# Reading a nanobody interface, swap by swap

The target is the polymerase beta nucleotidyltransferase domain-containing protein, from bacteria.

Target sequence, numbered from its first residue: MKNIEDLKRFLISTFPEEEIILFGSRARGDASQHSDIDVAIRGKEKLKRALAEARFVIEESRLPYKVDLVDLSQAPYLETVIEKEGVVWH

Starting nanobody, numbered straight along the chain: QVQLQESGGGLVQPGGSLRLSCAASGSISSLDFMGWYRQVPGKERELVATIAKSGRTYFADSARGRFTISRGNAKNTVYLQMNNLKPEDTAVYYCWSLNFGEGVTHTWGQGTQVTVSS

Predicted starting complex, target first:
């Protein structure tokens, strides 16, 4: 995994029935080259296992970005942020 | 293109052991992850275990402590050693690989049946 497009494709394949939303500076369009990649996953059920699996793959892929995966069911305070600036990937 | 061939499935009694093997062939120079999923009819396919190119492993809770996963360095082969098998482990087991060489490519084997019955 070498770039953000690879990350997007990987996340879509991992969460095929969940919404995947980019947020933060990359969603706003004010990201630098080294900015984190902030991604929210919205599903009906807790995603603890699927998120742990995804984080393992991302960590071992040596992607040159810090990726923050957030389960929105456990971070409802981010819904306002997602609503205002979120970019839907899936 | 990568092809995956599973072997080693079969019928065992509860408490028994099986070893599954998966051989990868084709464009295998950049297999970043290999692993095993399983599927019970009427249910979604679920992860059992994954091994990274680094040798680091990840296990589903149902497999941790009973199963081990290893990777043959020379043959791009992954093995799943399943010990203390239970009826709940009855499923079709699929070999899986993830390749980042030309984008993101998932590859699946055809599956091998594991049946644990008294």
């Amino acid at each position: 995994m070498k770039n953000i497009e690879d990350l997007k494709r990987f996340l879509i394949s991992t969460f095929p029935e969940e919404e995947i939303i980019l947020f933060g500076s990359r969603a706003r369009g004010d990201a630098s080259q080294h900015s984190d990649i902030d991604v929210a996953i919205r599903g009906k059920e807790k995603l603890k296992r699927a998120l742990a699996e995804a984080r393992f793959v991302i960590e071992e892929s040596r992607l040159p970005y810090k990726v923050d995966l957030v389960d929105l069911s456990q971070a409802p305070y981010l819904e306002t942020v997602i609503e205002k600036e979120g970019v839907v990937w899936h | 293109q990568v092809q995956l061939q599973e072997s080693g499935g079969g019928l065992v009694q509860p408490g028994g052991s099986l070893r599954l093997s998966c051989a990868a062939s084709g464009s295998i120079s950049s297999l970043d992850f290999m692993g095993w999923y399983r599927q019970v009819p009427g249910k979604e396919r679920e992860l059992v275990a994954t091994i990274a190119k680094s040798g680091r492993t990840y296990f589903a809770d149902s497999a941790r402590g009973r199963f081990t996963i290893s990777r043959g360095n020379a043959k791009n082969t992954v093995y799943l050693q399943m010990n203390n098998l239970k009826p709940e482990d009855t499923a079709v087991y699929y070999c899986w690989s993830l390749n980042f060489g030309e984008g993101v490519t998932h590859t699946w084997g055809q599956g091998t049946q594991v049946t644990v019955s008294s």

Everything said here about structure and binding is computed, and none of it has been measured.

## CDR3 and CDR2 around F10 and F56

Round 1 makes two swaps in CDR3, L98->Y and H106->R. In the starting design, L98 packs against the target's F10, while H106 packs against the target's S13 and hydrogen-bonds to it. Together the swaps are predicted to impair binding, so the starting design remains the baseline. The prediction no longer places the binder dependably, so there are no new contacts to read and no clear reason to give.

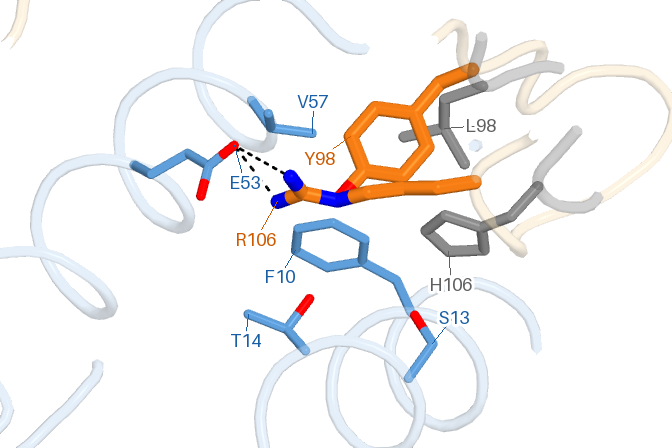
L98->Y and H106->R in CDR3, with the old side chains gray, the new ones orange and the target's F10, S13, T14, E53 and V57 blue. Dashes in these pictures mark polar contacts in a single prediction; the description keeps to bonds found in a majority of the models.

Round 2 tries H106->R again, now with T50->L in CDR2. T50 rests against the target's F56, and H106 has the S13 contacts described above. Predicted binding is improved, and both swaps join the baseline. L50 still packs on F56, while R106 keeps its hold on S13 and adds a hydrogen bond to T14. Leucine is greasier than threonine, which probably suits an aromatic neighbor, but the pair was tested together and the credit can't be divided.

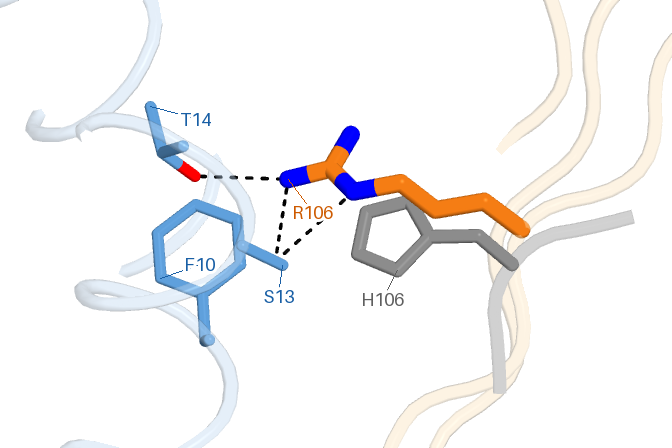
H106->R beside the target's F10, S13 and T14.

Round 3 combines A52->R, R56->F and T57->D in CDR2 with F100->Y in CDR3. A52 packs on the target's E60. R56 packs on F56 and E60 and forms salt bridges with E59 and E60. T57 only grazes F56, and F100 packs on M1, F10 and V57. The set is predicted to impair binding severely, and the baseline stands. No reliable arrangement emerges. One plausible factor is that phenylalanine at 56 offers nothing polar to the target's two acids, though four simultaneous swaps leave the cause open.

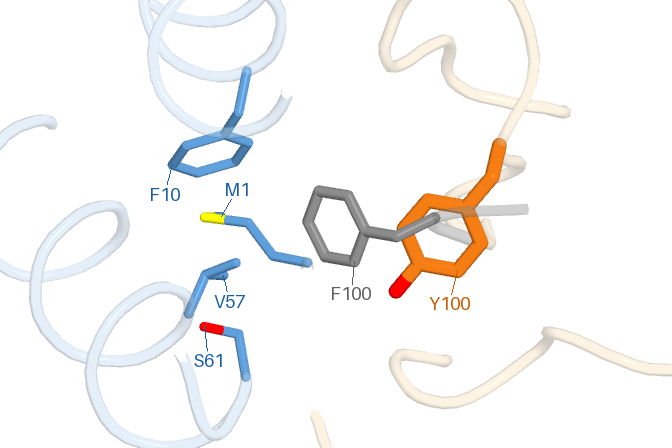
F100->Y, laid onto the earlier design's pose, near the target's M1, F10, V57 and S61.

## CDR2 and CDR1 along the F56 to E60 stretch

Round 4 pairs L50->F with Y58->S, both in CDR2. L50 packs on the target's F56, and Y58 covers A52, E53 and F56 of the target. Predicted binding is reduced, so neither swap is kept. F50 now reaches E53 as well as F56, and the binder's Y37 gains a hydrogen bond to E53, but S58 touches only F56. Serine is small and polar, so it probably covers this patch less well than tyrosine does.

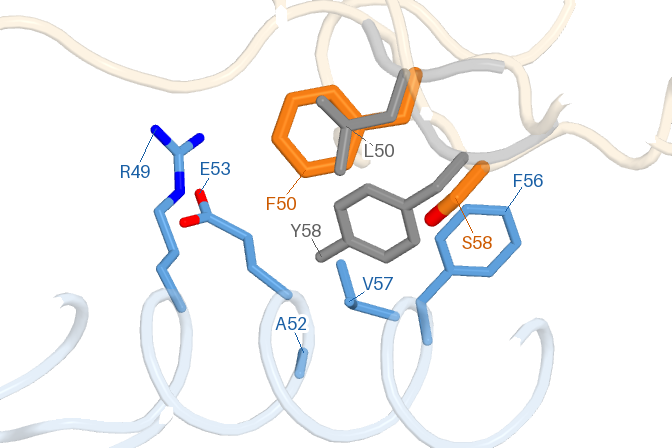
Y58->S and L50->F near the target's R49, A52, E53, F56 and V57.

Round 5 spans three loops: F33->D in CDR1, R56->V in CDR2, and F100->L and G103->D in CDR3. F33 packs on the target's F56, V57 and E60. R56 and F100 hold the contacts given in round 3, and G103 brushes D6 and R9. The combination is predicted to diminish binding by a wide margin, and the baseline is unchanged. The binder's placement is again uncertain. An aspartate at 33 would put a negative charge near the target's acidic E60, a likely but unproven contributor.

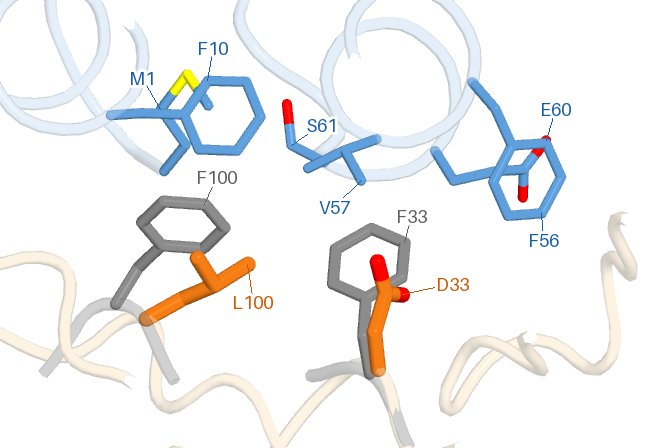
F33->D and F100->L, laid onto the earlier design's pose, near the target's M1, F10, F56, V57, E60 and S61.

Round 6 is a single swap, Y58->L. As before, Y58 packs on the target's A52, E53 and F56. This one is predicted to improve binding, and L58 enters the baseline. L58 itself touches only F56, but Y37 gains a hydrogen bond to the target's E53, and the binder's A52 now packs on F56. Leucine is smaller than tyrosine yet still hydrophobic, which may let the neighboring residues come closer.

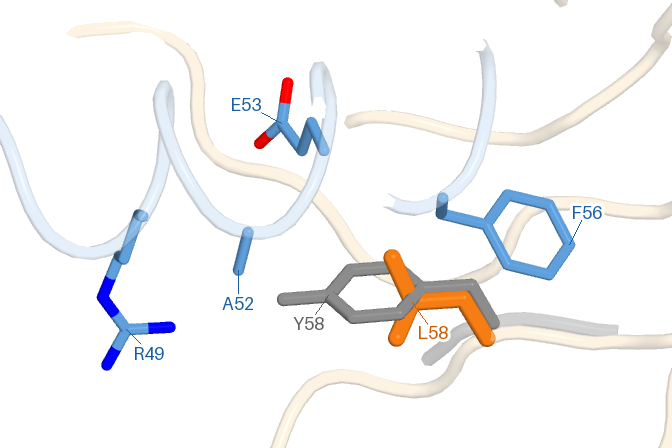
Y58->L near the target's R49, A52, E53 and F56.

Round 7 changes four positions: S30->G and F33->I in CDR1, R56->N in CDR2 and N99->G in CDR3. F33 packs on the target's F56, V57 and E60; R56 packs on F56 and E60, with a salt bridge to E60. S30 and N99 make no lasting contact. Predicted binding is improved, and all four swaps are carried forward. I33 keeps every contact of F33, and N56 trades the salt bridge for a hydrogen bond to E60. F100 gains E60 and S61 but loses F10, as does L98, and V104 gives up R9. Asparagine is uncharged but still polar enough to engage E60; which swap drives the gain is unknown.

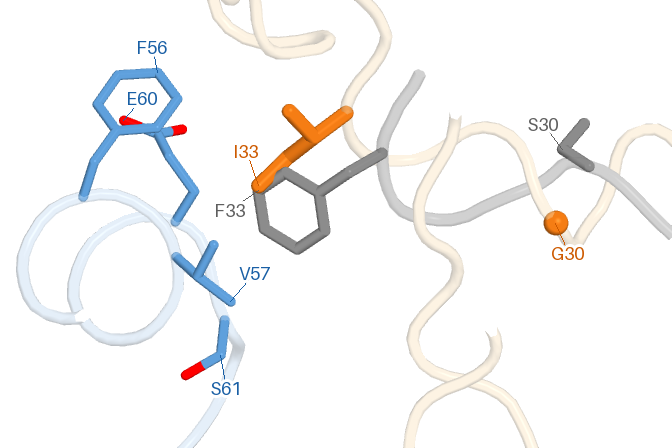
F33->I and S30->G near the target's F56, V57, E60 and S61.

## CDR3 from V57 to S13

Round 8 returns to L98->Y, this time with K53->R in CDR2. L98 now packs on the target's V57, and K53 has no steady partner. The pair is predicted to impair binding, and the baseline holds. Y98 touches both F10 and V57, while F100 loses its packing on M1 and gains a hydrogen bond between its backbone and M1's. These contacts don't clearly explain the decline.

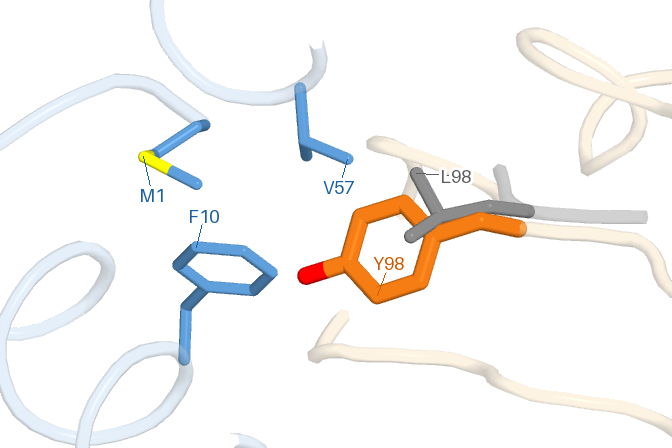
L98->Y near the target's M1, F10 and V57.

Round 9 keeps L98->Y in play and adds S54->D in CDR2, plus G103->D and R106->K in CDR3. S54 hydrogen-bonds to the target's E60, L98 packs on V57, and G103 has no steady contact. R106 packs on F10 and hydrogen-bonds to S13 and T14. Predicted binding is sharply reduced, and all four swaps are dropped. Y98 packs on F10 and V57, but K106 merely grazes S13 and T14, F100 loses M1, and V104 loses F10. D54 sits close to E60, where two negative charges probably repel each other.

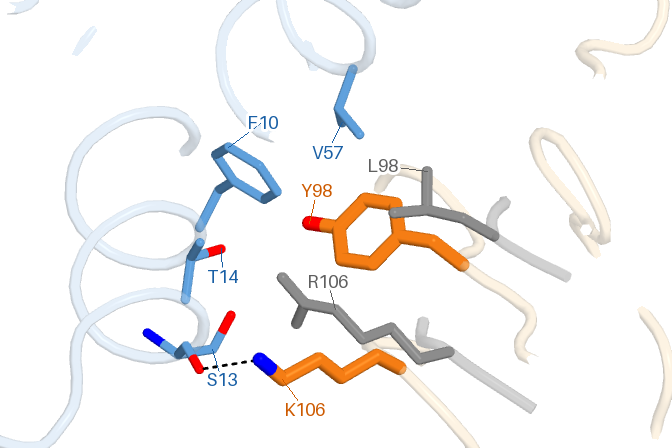
R106->K and L98->Y near the target's F10, S13, T14 and V57.

Round 10 pairs L98->Y with W96->F, also in CDR3. L98 packs on the target's V57; W96 touches nothing consistently. The pair is predicted to boost binding, and both swaps enter the baseline. Y98 keeps V57 and hydrogen-bonds to E53, which F96 also brushes. L50 gains packing on E53 and V104 gains M1, though F100 loses M1. Tyrosine can make a side-chain hydrogen bond that leucine cannot, a likely help here, but the contribution of W96->F isn't isolated.

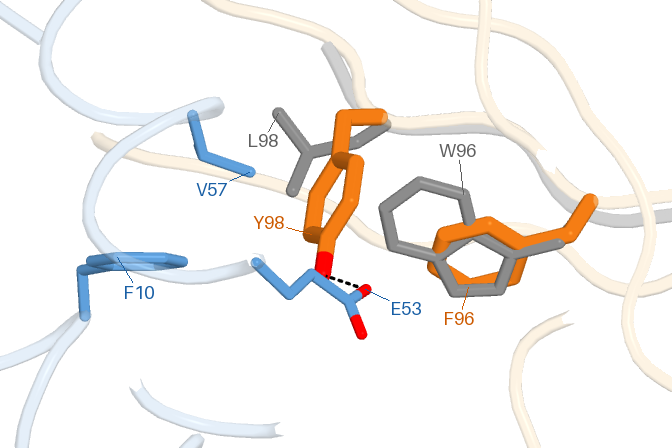
L98->Y and W96->F near the target's F10, E53 and V57.

Round 11 brings A52->V and L58->G in CDR2 together with F100->W and V104->T in CDR3. A52 packs on the target's F56 and E60, L58 on E53 and F56, F100 on V57, E60 and S61, and V104 on M1 and F10. The set is predicted to impair binding severely, leaving the baseline as it was. The new binding position can't be trusted. Glycine at 58 removes a hydrophobic side chain facing F56, which may be part of the problem.

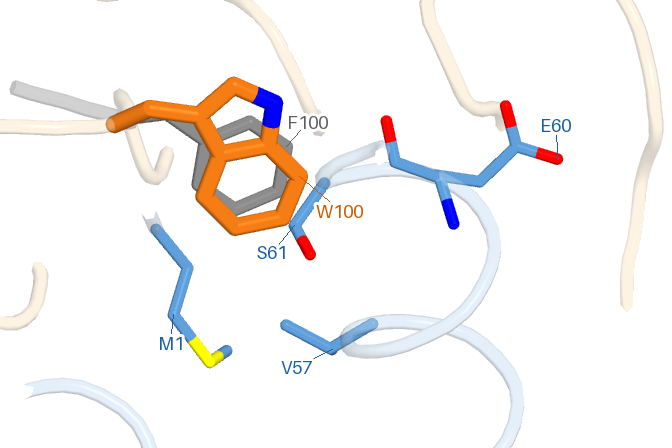
F100->W, laid onto the earlier design's pose, near the target's M1, V57, E60 and S61.

## CDR2 and its neighbors facing F56 and E60

Round 12 puts leucine at two CDR2 positions, A52->L and T57->L. A52 packs on the target's F56 and E60, and T57 lightly touches F56. Predicted binding is greatly reduced, and neither swap is kept. The prediction offers no dependable contacts. Leucine is much larger than alanine and may crowd position 52, but the two swaps aren't separated.

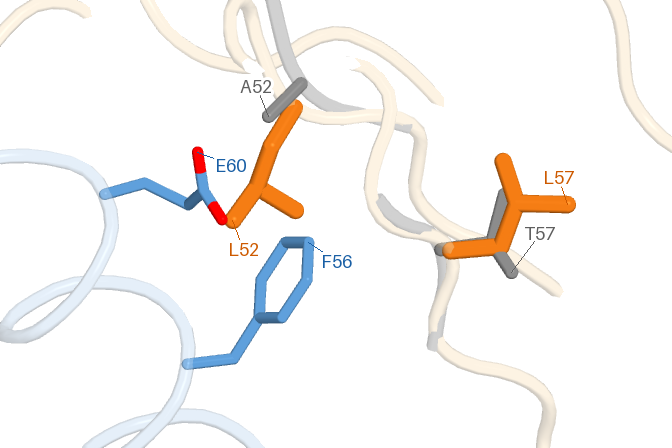
A52->L and T57->L, laid onto the earlier design's pose, near the target's F56 and E60.

Round 13 combines I33->K in CDR1, N56->L in CDR2, and G101->H and R106->Q in CDR3. I33 packs on the target's F56, V57 and E60. N56 packs on F56 and hydrogen-bonds to E60, R106 holds F10, S13 and T14, and G101 has no steady contact. The group is predicted to diminish binding severely, so the baseline stays. Its placement is unresolved. Lysine at 33 would set a charge against the hydrophobic F56 and V57, a plausible cost among several.

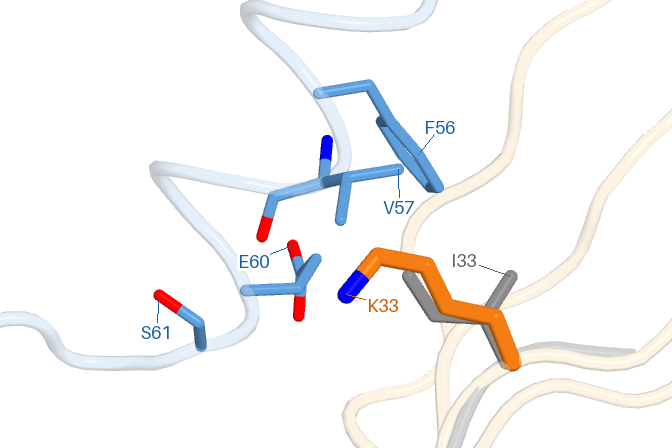
I33->K, laid onto the earlier design's pose, near the target's F56, V57, E60 and S61.

Round 14 tests N56->K with R106->Q, at positions whose contacts are those just described. Predicted binding is reduced, and the baseline keeps N56 and R106. K56 packs on the target's E60 but loses F56 and the hydrogen bond. Q106 just brushes S13, and V104 loses M1. Glutamine is shorter than arginine and uncharged, which probably weakens its grip at this edge.

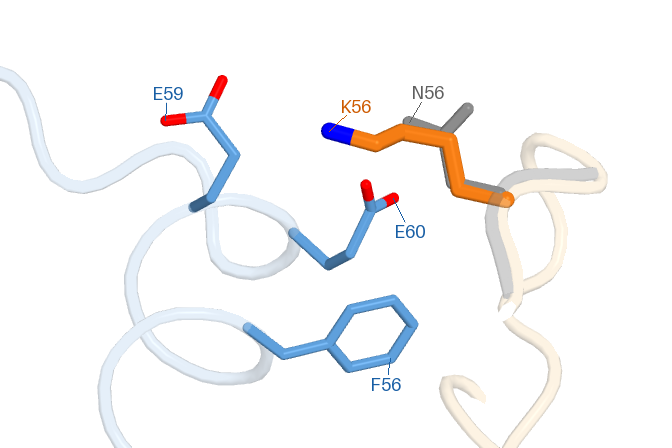
N56->K near the target's F56, E59 and E60.

Round 15 is T57->V alone. T57 lightly touches the target's F56. Predicted binding is essentially unchanged, and the baseline retains T57. V57 of the binder makes the same light contact. The two side chains are similar in size, and the threonine's polarity seems to matter little here.

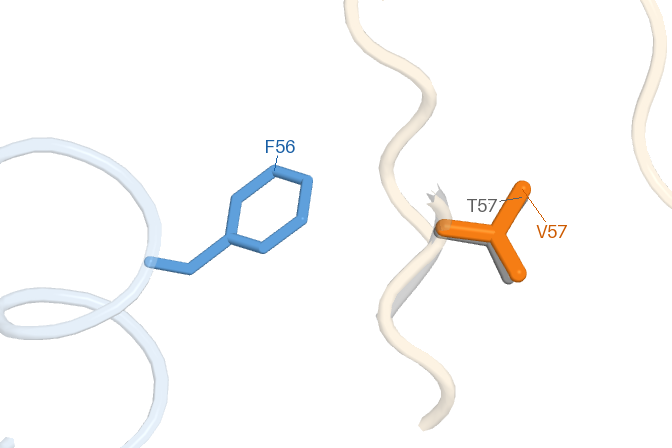
T57->V near the target's F56.

## CDR2 and CDR3 together

Round 16 swaps L58->R in CDR2 and Y98->N in CDR3. L58 packs on the target's E53 and F56; Y98 packs on V57 and hydrogen-bonds to E53. The pair is predicted to impair binding severely, and the baseline is retained. The whole binder shifts. R58 gains a salt bridge with E59, and N98 keeps Y98's contacts. New salt bridges link D32 to the target's K2 and E44 to its K46, but I33 loses E60, L47 loses E53, and E46 loses its salt bridge with R49. The shift may cost more than the added charge pairs return.

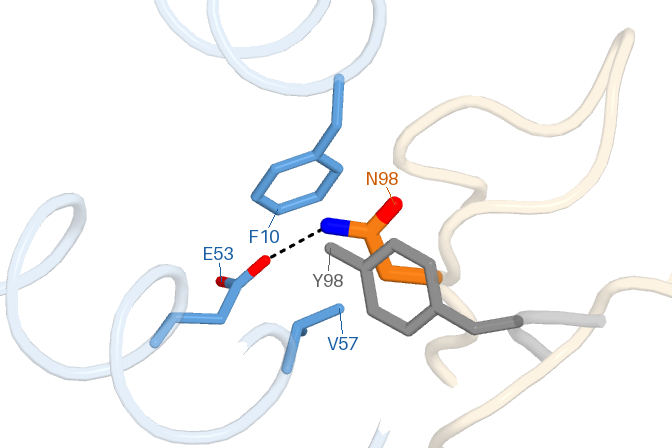
Y98->N near the target's F10, E53 and V57.

Round 17 joins L50->F in CDR2 with G101->D, G103->N and R106->W in CDR3. L50 packs on the target's E53 and F56, G101 has no steady contact, G103 skims M1 and D6, and R106 holds F10, S13 and T14. Predicted binding falls sharply, and the baseline remains. F50 keeps both contacts, but W106 only grazes F10. Y98 gives up its hydrogen bond to E53, I33 loses E60, and F100 loses V57. Tryptophan lacks arginine's charge, which probably makes it a poor substitute beside S13 and T14.

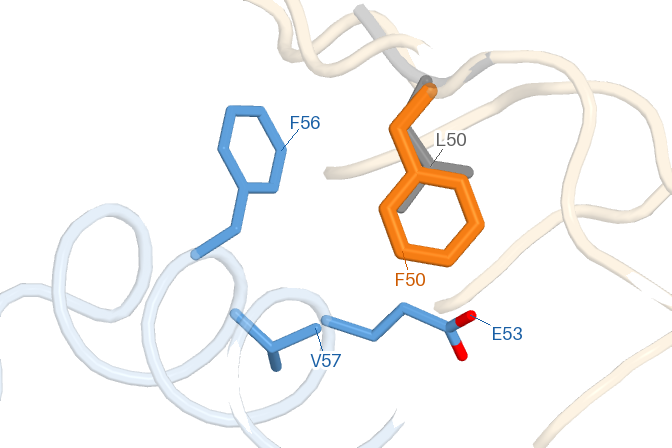
L50->F near the target's E53, F56 and V57.

Round 18 combines A52->Y and S54->R in CDR2 with F100->L and R106->T in CDR3. A52 packs on the target's F56 and E60, S54 hydrogen-bonds to E60, F100 packs on V57, E60 and S61, and R106 holds F10, S13 and T14. The set is predicted to impair binding severely, and none of it is adopted. No trustworthy interface results. Tyrosine is far bulkier than alanine and may not fit at 52, though the other swaps could matter as much.

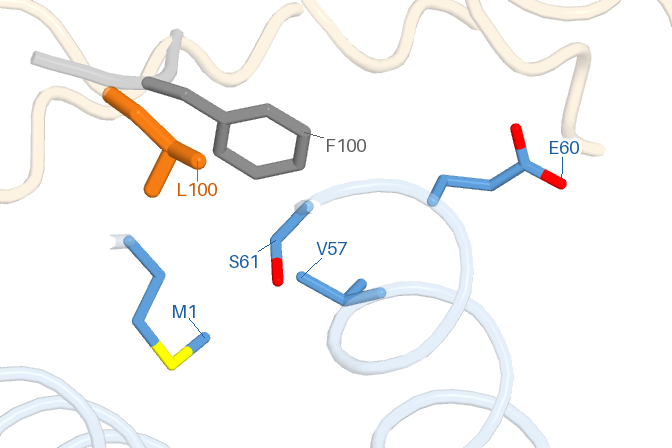
F100->L, laid onto the earlier design's pose, near the target's M1, V57, E60 and S61.

## The assembled interface

The best design overall is the baseline set in round 10, with predicted binding far better than the start's. It carries S30->G, F33->I, T50->L, R56->N, Y58->L, W96->F, L98->Y, N99->G and H106->R.

Best design: QVQLQESGGGLVQPGGSLRLSCAASGSISGLDIMGWYRQVPGKERELVALIAKSGNTLFADSARGRFTISRGNAKNTVYLQMNNLKPEDTAVYYCFSYGFGEGVTRTWGQGTQVTVSS

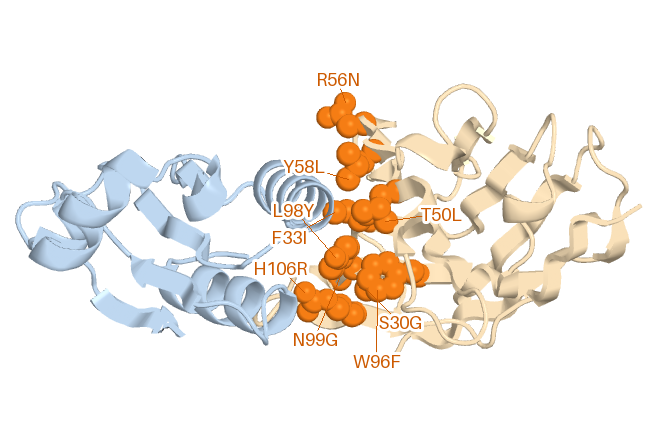
The whole complex, with the target pale blue, the binder pale orange and the side chains that differ from the start shown as orange spheres.

## What this target wants from a binder

The predictions favor a hydrophobic center over the target's F56 and V57, ringed by polar contacts. Binder position 33 suits isoleucine; the sets with aspartate or lysine there fare far worse. Leucine at 58 has the clearest support, since it improves predicted binding alone. Leucine at 50 arrives in a favorable pair, and phenylalanine there appears only in losing sets.

Keep position 52 small: arginine, valine, leucine and tyrosine all sit in sets that fall badly, though never alone. Keep F100 too, since tyrosine, leucine and tryptophan fare no better in their sets.

Near the target's E60, favor modest polar groups, such as S54 and N56, and avoid adding negative charge. At the other edge, R106 reaches F10, S13 and T14, and every set replacing it loses ground. Tyrosine at 98 depends on its company: it fails in three combinations and succeeds beside F96, where it reaches E53. Position 57 tolerates valine. Most of these lessons come from swaps made together, so they are leads to test one at a time.